Substitutions in an antibody Fv modelled against a YggU family protein

The target was a YggU family protein from Candidatus Woesearchaeota, or possibly one domain of it: MDAGKLSQEKQIRIIVKPNAKETKIIGIDEARNALRVDVAAPADKDKANKEVIKFFSRLLKKRVGIAHGLRSKEKILRVMD

The site spanned several strands, their adjoining loops and one side of a helix. All structures were computed, and every statement about binding is a prediction drawn from a modelled interface, not a measurement.

The starting antibody was: VH: QVQLQESGAEVMKPGASVKISCKATGYSITDHSMEWVKQRPGHGLEWIGEINPKYGTTYYNEKFKGKATFTADTSSNTAYMQLSSLTSEDSAVYYCARESRGDSYWGQGTTLTVSS VL: DIELTQSPATLSVTPGDSVSLSCRASQSVLDYLHWYQQKSHESPRLLIKYAKELASGIPSRFSGSGSGTDFTLSINSVETEDFGMYFCQQKLSSPYTFGGGTKLEIK

Computed backbone of the complex, before any changes:
Amino acid sequence: MDAGKLSQEKQIRIIVKPNAKETKIIGIDEARNALRVDVAAPADKDKANKEVIKFFSRLLKKRVGIAHGLRSKEKILRVMD
Amino acid sequence: QVQLQESGAEVMKPGASVKISCKATGYSITDHSMEWVKQRPGHGLEWIGEINPKYGTTYYNEKFKGKATFTADTSSNTAYMQLSSLTSEDSAVYYCARESRGDSYWGQGTTLTVSS
Amino acid sequence: DIELTQSPATLSVTPGDSVSLSCRASQSVLDYLHWYQQKSHESPRLLIKYAKELASGIPSRFSGSGSGTDFTLSINSVETEDFGMYFCQQKLSSPYTFGGGTKLEIK
């Protein structure tokens, strides 16, 4: 996925798969219009959320929050700036 | 320089609807989400929700679903919030705000009085 | 929803005093915590963003600290223009809740 294109989006829908070996975007869920994301963190809400934020903030070079789904595998990220 | 100008104070009867405007100058509203905040004396500040005017996407605090409706008119660079089925609990000051790029811009506030 | 609890509710001080205002979150908000000042009949004014970053145009006597669940706004040597309401807000996750506020008033 092109980081420049993602950076243009104000919100990004993702579906998280925790307990992965590495954090990466693995594909697109066309039905949900969402990015499938492996997350290298336990399913623990705080740890998985920190890893998601860290990954996307580095990828997009912007602050990223979790607008919706803080306690869910399906999340809507908000790109700040 | 960025400025958010809200519409003037409103006095409304219970059961009516009202539409508050927030005109932006100094930037295009398609570049940033617009947030809405309620403030009642003694109840502090409550986040109502936000609209992304570029896509028309809205997100509401569950407490305000069915009460507040956000729209935007990109040609006039103006965001709107409609409040429906007014009750005395809706009497408050309402702000529009833009929080982005480390900057914070707030409208001057719109006082709504719902008089029984 | 993430609840923010501010304390104390009211803080009475003399100009020149140094003060600290507390904001506690019901769960971690990382550093996604902002502080606002609101004077009578005015819109909120951003003071501190992301727990510790001073907003543009804000005097250096204001500072923020904390992360996770416990946050502090400090005012070193309160000036007369500082009296008013202070609110914290978390913006990690929707709804972006505010604390109940601390009123800083002249003793």
């Amino acid at each position: 996925m092109d980081a420049g294109k993602l950076s243009q989006e104000k919100q990004i829908r993702i579906i998280v798969k925790p307990n992965a070996k590495e954090t990466k975007i693995i594909g697109i869920d066309e039905a949900r219009n969402a990015l499938r994301v492996d997350v290298a963190a336990p399913a623990d809400k705080d740890k998985a959320n920190k890893e998601v934020i860290k990954f996307f903030s580095r990828l997009l070079k912007k602050r990223v929050g979790i607008a919706h789904g803080l306690r869910s595998k399906e999340k809507i990220l908000r790109v700040m700036d | 320089q960025v400025q958010l100008q809200e519409s003037g104070a409103e006095v409304m009867k219970p059961g009516a609807s009202v539409k508050i405007s927030c005109k932006a100058t100094g930037y295009s509203i398609t570049d940033h989400s617009m947030e809405w905040v309620k403030q009642r004396p003694g109840h502090g500040l409550e986040w109502i929700g936000e609209i992304n005017p570029k896509y028309g996407t809205t997100y509401y605090n569950e407490k305000f679903k069915g009460k507040a409706t956000f729209t935007a008119d990109t040609s006039s660079n103006t965001a709107y919030m409609q409040l429906s089925s007014l009750t005395s609990e809706d009497s408050a000051v309402y702000y529009c705000a833009r929080e982005s790029r480390g900057d914070s811009y707030w409208g001057q506030g719109t006082t709504l009085t719902v008089s029984s | 929803d993430i609840e923010l609890t501010q304390s104390p509710a009211t803080l009475s001080v003399t100009p020149g005093d140094s003060v600290s205002l507390s904001c506690r979150a019901s769960q971690s908000v990382l550093d996604y915590l902002h502080w606002y000042q609101q004077k009578s009949h005015e819109s909120p004014r951003l003071l501190i963003k992301y727990a510790k970053e001073l907003a543009s145009g804000i005097p250096s006597r204001f500072s923020g600290s904390g992360s996770g669940t416990d946050f502090t706004l400090s005012i070193n040597s309160v000036e007369t223009e500082d009296f008013g309401m202070y609110f914290c807000q978390q913006k990690l996750s929707s709804p972006y809740t505010f604390g109940g506020g601390t009123k800083l008033e002249i003793k």

Numbering runs sequentially along each chain, not by an antibody scheme. Antibody residues are marked heavy or light, and unmarked residues belong to the target. Each trial was compared with the template, the best design up to that point.

1. Light S93W replaced a CDR-L3 serine that hydrogen-bonded to the I66 backbone and rested against L70. Predicted affinity was far lower. No reliable binding pose emerged; the bulky indole may have had the wrong shape for this surface.

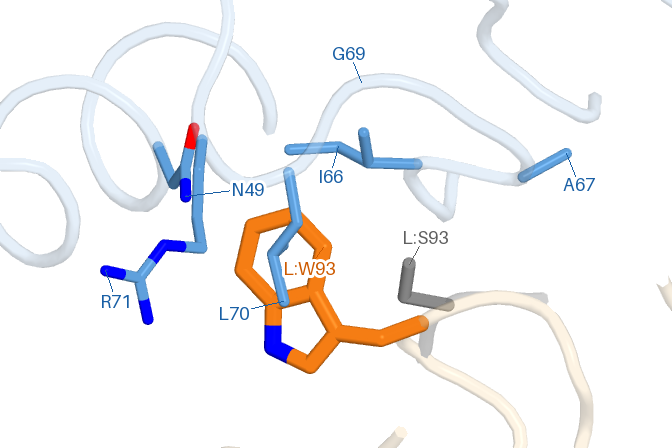
Light S93W overlaid on the template's pose near I66 and L70, with the old side chain gray, the new one orange and target residues blue. The close-ups each come from a single predicted structure, whose polar contacts are dashed; the description keeps to bonds found in a majority of the models.

2. Light Y32F removed the hydroxyl from a CDR-L1 tyrosine that hydrogen-bonded to the V64 backbone and lay against V64 and M80. The modelled interface deteriorated sharply. Docking became uncertain although the ring remained, suggesting that the hydrogen bond was an anchor.

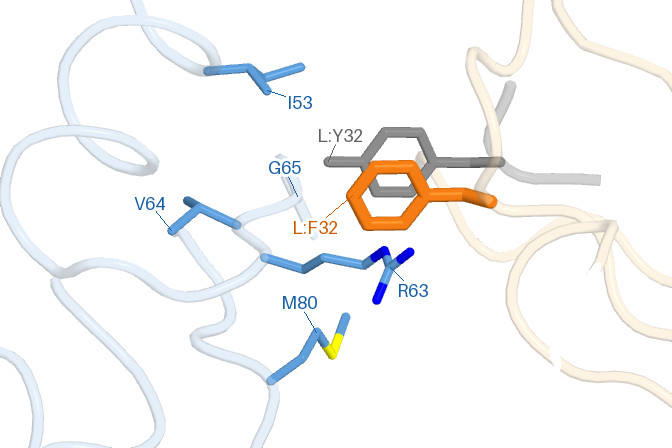
Light Y32F beside R63, V64 and M80.

3. Heavy Y55R altered a CDR-H2 residue that grazed E9, while light S93D replaced the serine contacting I66 and L70. The pair gave a large predicted loss. No dependable pose remained. A carboxylate may have been unwelcome beside backbone and leucine, but neither substitution was tested alone.

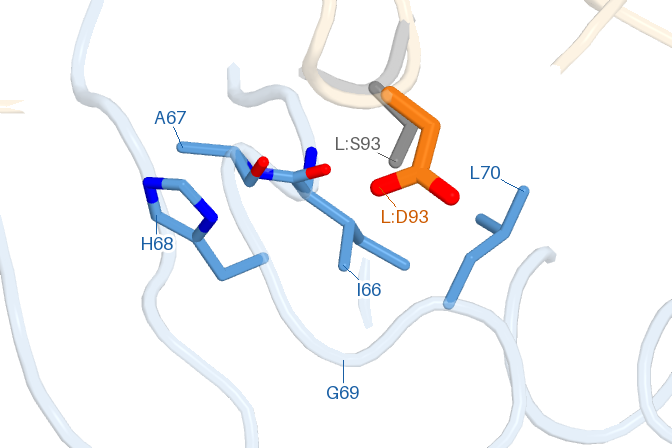
Light S93D overlaid on the template's pose near I66 and L70.

4. Light Y96F changed a CDR-L3 tyrosine in marginal contact with A67 and R78. The variant was expected to be a weaker binder. Its placement was uncertain, and such faint original contacts did not explain the result.

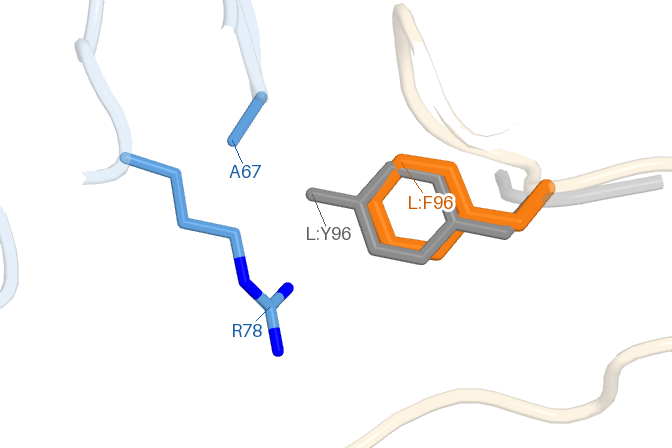
Light Y96F beside A67 and R78.

5. Light Y50E replaced a CDR-L2 ring lying against R63, and light S93L replaced the serine beside I66 and L70. Predicted affinity fell steeply. The complex could not be modelled reliably, and losing either the ring or the serine hydroxyl might have contributed.

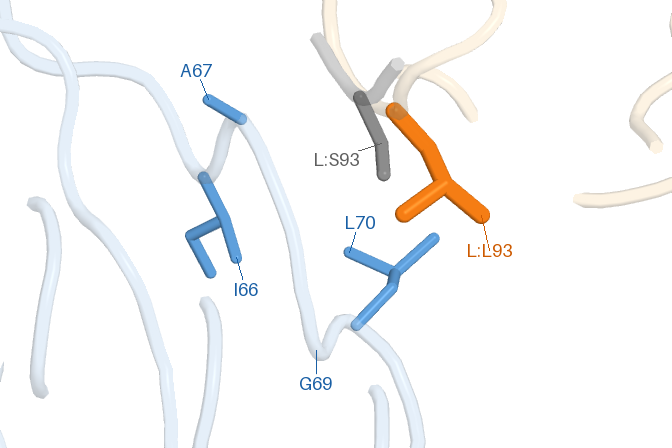
Light S93L overlaid on the template's pose near I66 and L70.

6. Heavy E35D shortened a CDR-H1 residue with no consistent target contact, and heavy R101Q neutralized a CDR-H3 residue touching D81. Predicted affinity was essentially unchanged, and the template was retained. Heavy D35 still lacked a steady partner and heavy Q101 still met D81, suggesting that the positive charge added little.

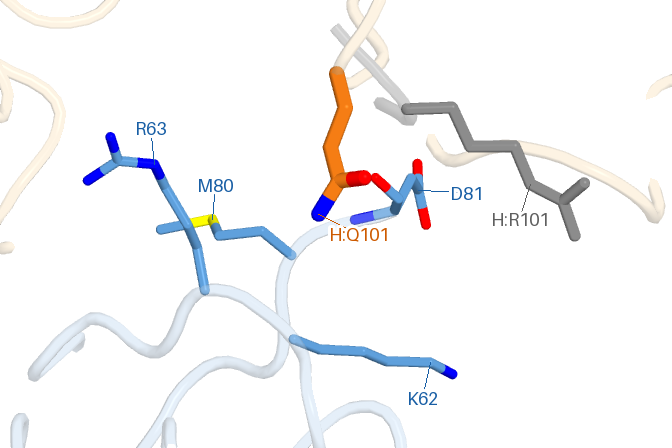
Heavy R101Q near R63, M80 and D81.

7. Heavy E50W replaced the CDR-H2 glutamate that formed a salt bridge with R78. This was expected to reduce affinity greatly. No convincing pose was found, probably because a large neutral ring displaced a complementary charge.

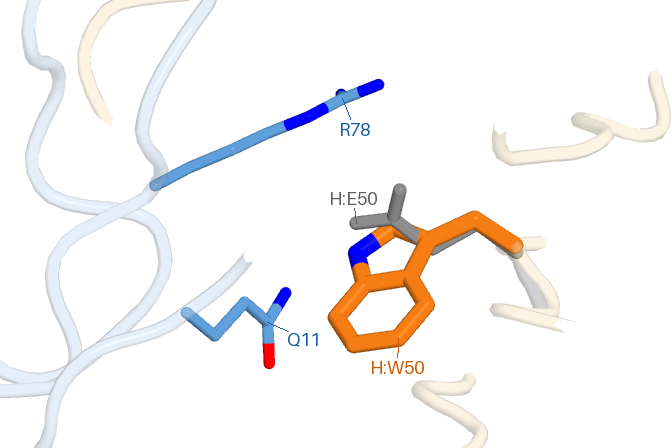
Heavy E50W overlaid on the template's pose near Q11 and R78.

8. Heavy N52P changed a CDR-H2 asparagine resting on K10. The modelled interface improved, and the variant became the template. Heavy P52 only brushed Q11, but heavy P53 now met K10, heavy T57 made a backbone hydrogen bond to Q11, and heavy E99 formed a salt bridge with R78. Heavy Y59 lost its hold on Q11. Proline restricts the backbone and probably acted by repositioning its neighbours.

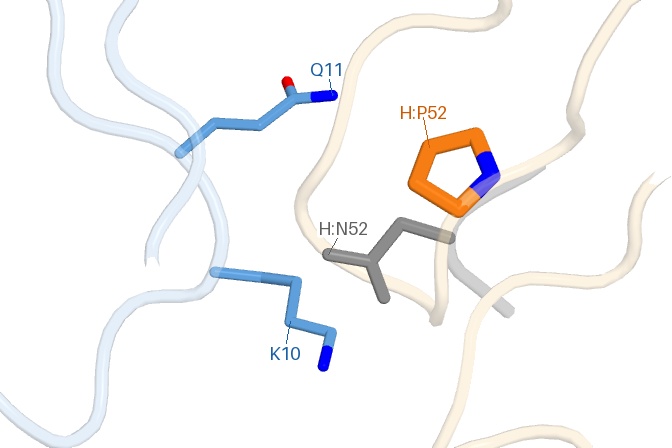
Heavy N52P beside K10 and Q11.

9. Heavy T57N and light S94G altered residues making backbone hydrogen bonds to Q11 and A67, respectively. A large predicted loss followed. Heavy N57 kept its bond, whereas light G94 only skimmed I66 and A67. Flexible glycine may have loosened CDR-L3, although its effect was not isolated.

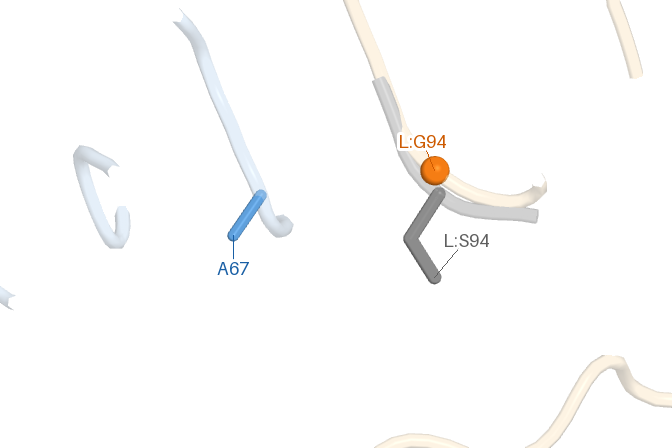
Light S94G beside A67.

10. Heavy S33N changed a CDR-H1 serine grazing R78, and light Y50N removed the ring against R63. The design was expected to be a much weaker binder. Both contacts persisted, but light K91 now lay close to R78. Charge repulsion or the missing ring could have contributed; neither substitution could be singled out.

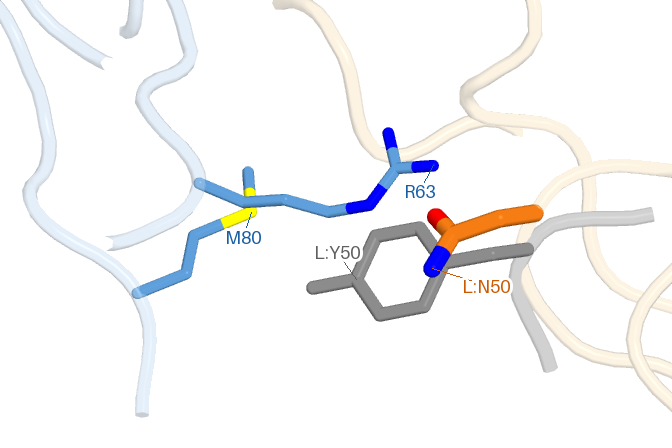
Light Y50N beside R63 and M80.

11. Heavy S100G changed a CDR-H3 serine that brushed D81, and light Y96L replaced a tyrosine by now packed against R78. Predicted affinity was higher, and both entered the template. Heavy G100 had no lasting contact, and light L96 stayed against R78. Heavy D31 gained a backbone hydrogen bond to K10, heavy P52 settled against Q11, and heavy T57 met H68. Heavy Y59 left I76, while heavy E99 lost both its R78 salt bridge and its proximity to the like-charged D81. A broad readjustment seemed responsible, attributable to neither substitution alone.

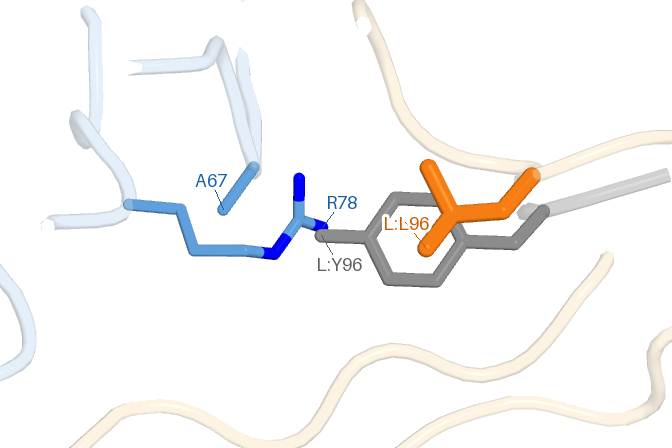
Light Y96L beside A67 and R78.

12. Light Y50D replaced the ring that now lay against both R63 and M80. The modelled interface deteriorated severely. Light D50 touched R63 and formed a salt bridge with it, but its M80 contact and the bridge from light E53 to R63 disappeared. The substitution apparently traded one ion pair for another while sacrificing packing.

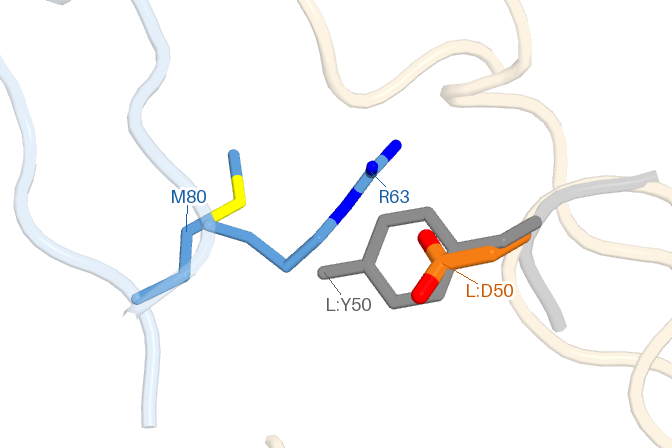
Light Y50D beside R63 and M80.

13. Light Y32K replaced the tyrosine that contacted R63, V64 and M80 and hydrogen-bonded to the V64 backbone. Predicted affinity was much lower. No trustworthy pose resulted, plausibly because lysine lacked the ring and hydroxyl and brought positive charge toward R63.

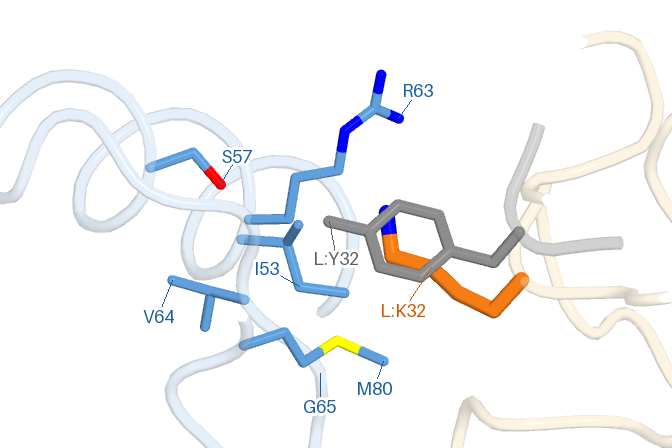
Light Y32K near R63, V64 and M80.

14. Light S93Y replaced a serine that, in this template, simply rested against L70. The predicted gain was large, and the variant became the template. Light Y93 hydrogen-bonded to D46 and K50 and packed against N49, I53, I66 and L70, while light S28 gained a backbone hydrogen bond to K50. The ring appeared to cover the nonpolar surface between strand and helix while carrying its hydroxyl to polar partners, a combination that tryptophan, aspartate and leucine could not offer.

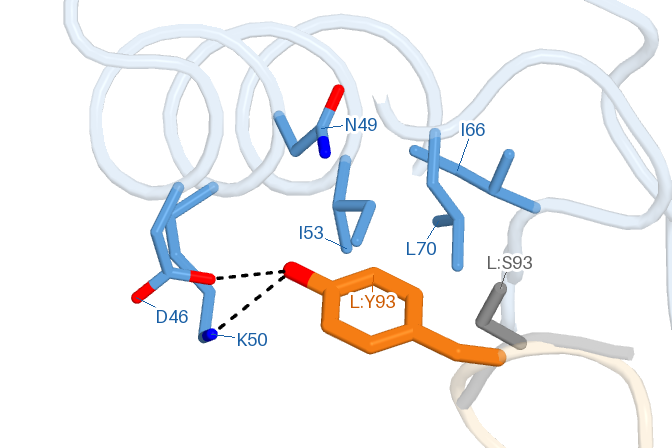
Light S93Y among D46, N49, K50, I53, I66 and L70.

15. Light Y93I replaced the tyrosine spanning the helix, I66 and L70. This was expected to reduce affinity. Light I93 touched only I66, and the hydrogen bonds from light S28 to K50 and heavy T57 to R13 were lost. Short and nonpolar, isoleucine presumably could not engage the helix.

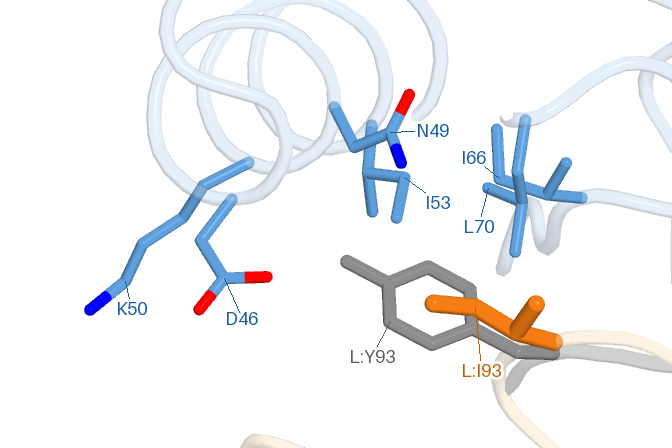
Light Y93I near D46, K50, I66 and L70.

16. Light Y93I removed the same tyrosine, while light S94F replaced a serine that paired with the I66 backbone, touched A67 and hydrogen-bonded to R78. Predicted affinity was far lower. Light I93 touched only L70; light F94 kept the backbone pairing and lay against A67 and R78, but lost the R78 hydrogen bond. Heavy T57 left R13, H68 and I76, which new contacts, including a salt bridge from heavy E35 to R78, apparently did not offset. Comparison with trial 15 suggested that phenylalanine deepened the loss.

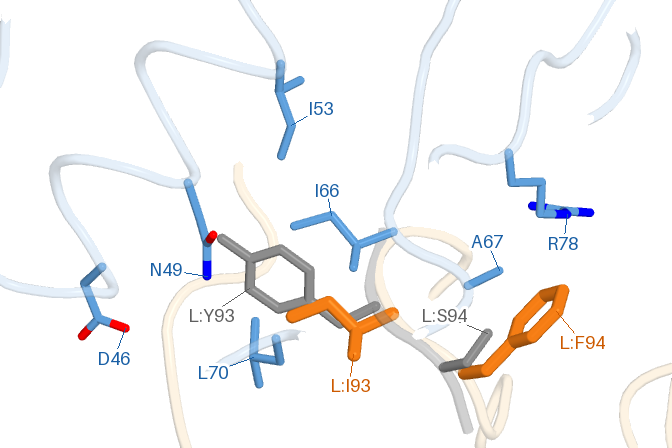
Light Y93I and light S94F near I66, A67, L70 and R78.

The best design came from trial 14 and carried heavy N52P, heavy S100G, light S93Y and light Y96L. It was expected to be a much stronger binder than the starting antibody.

Its sequence was: VH: QVQLQESGAEVMKPGASVKISCKATGYSITDHSMEWVKQRPGHGLEWIGEIPPKYGTTYYNEKFKGKATFTADTSSNTAYMQLSSLTSEDSAVYYCAREGRGDSYWGQGTTLTVSS VL: DIELTQSPATLSVTPGDSVSLSCRASQSVLDYLHWYQQKSHESPRLLIKYAKELASGIPSRFSGSGSGTDFTLSINSVETEDFGMYFCQQKLYSPLTFGGGTKLEIK

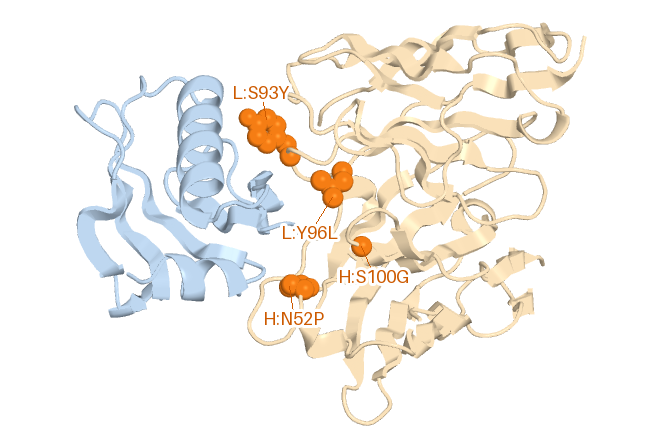
The final complex, with the target pale blue, the antibody pale orange and side chains that differ from the start as orange spheres.

The predictions favored three tyrosines: light Y93 reaching D46 and K50, light Y32 bonding to the V64 backbone, and light Y50 lying against R63 and M80. They also favored proline at heavy 52, serine at light 94 and, as a pair, glycine at heavy 100 with leucine at light 96. The best model paired the backbones of light L92 and light S94 with I66 and met the target's arginines with acids, heavy E50 at R78 and light D31 and light E53 at R63. The predictions argued against replacing any of the three tyrosines, even to gain a salt bridge, and against tryptophan at heavy 50 or phenylalanine at light 96. With less certainty, they also disfavored glycine or phenylalanine at light 94.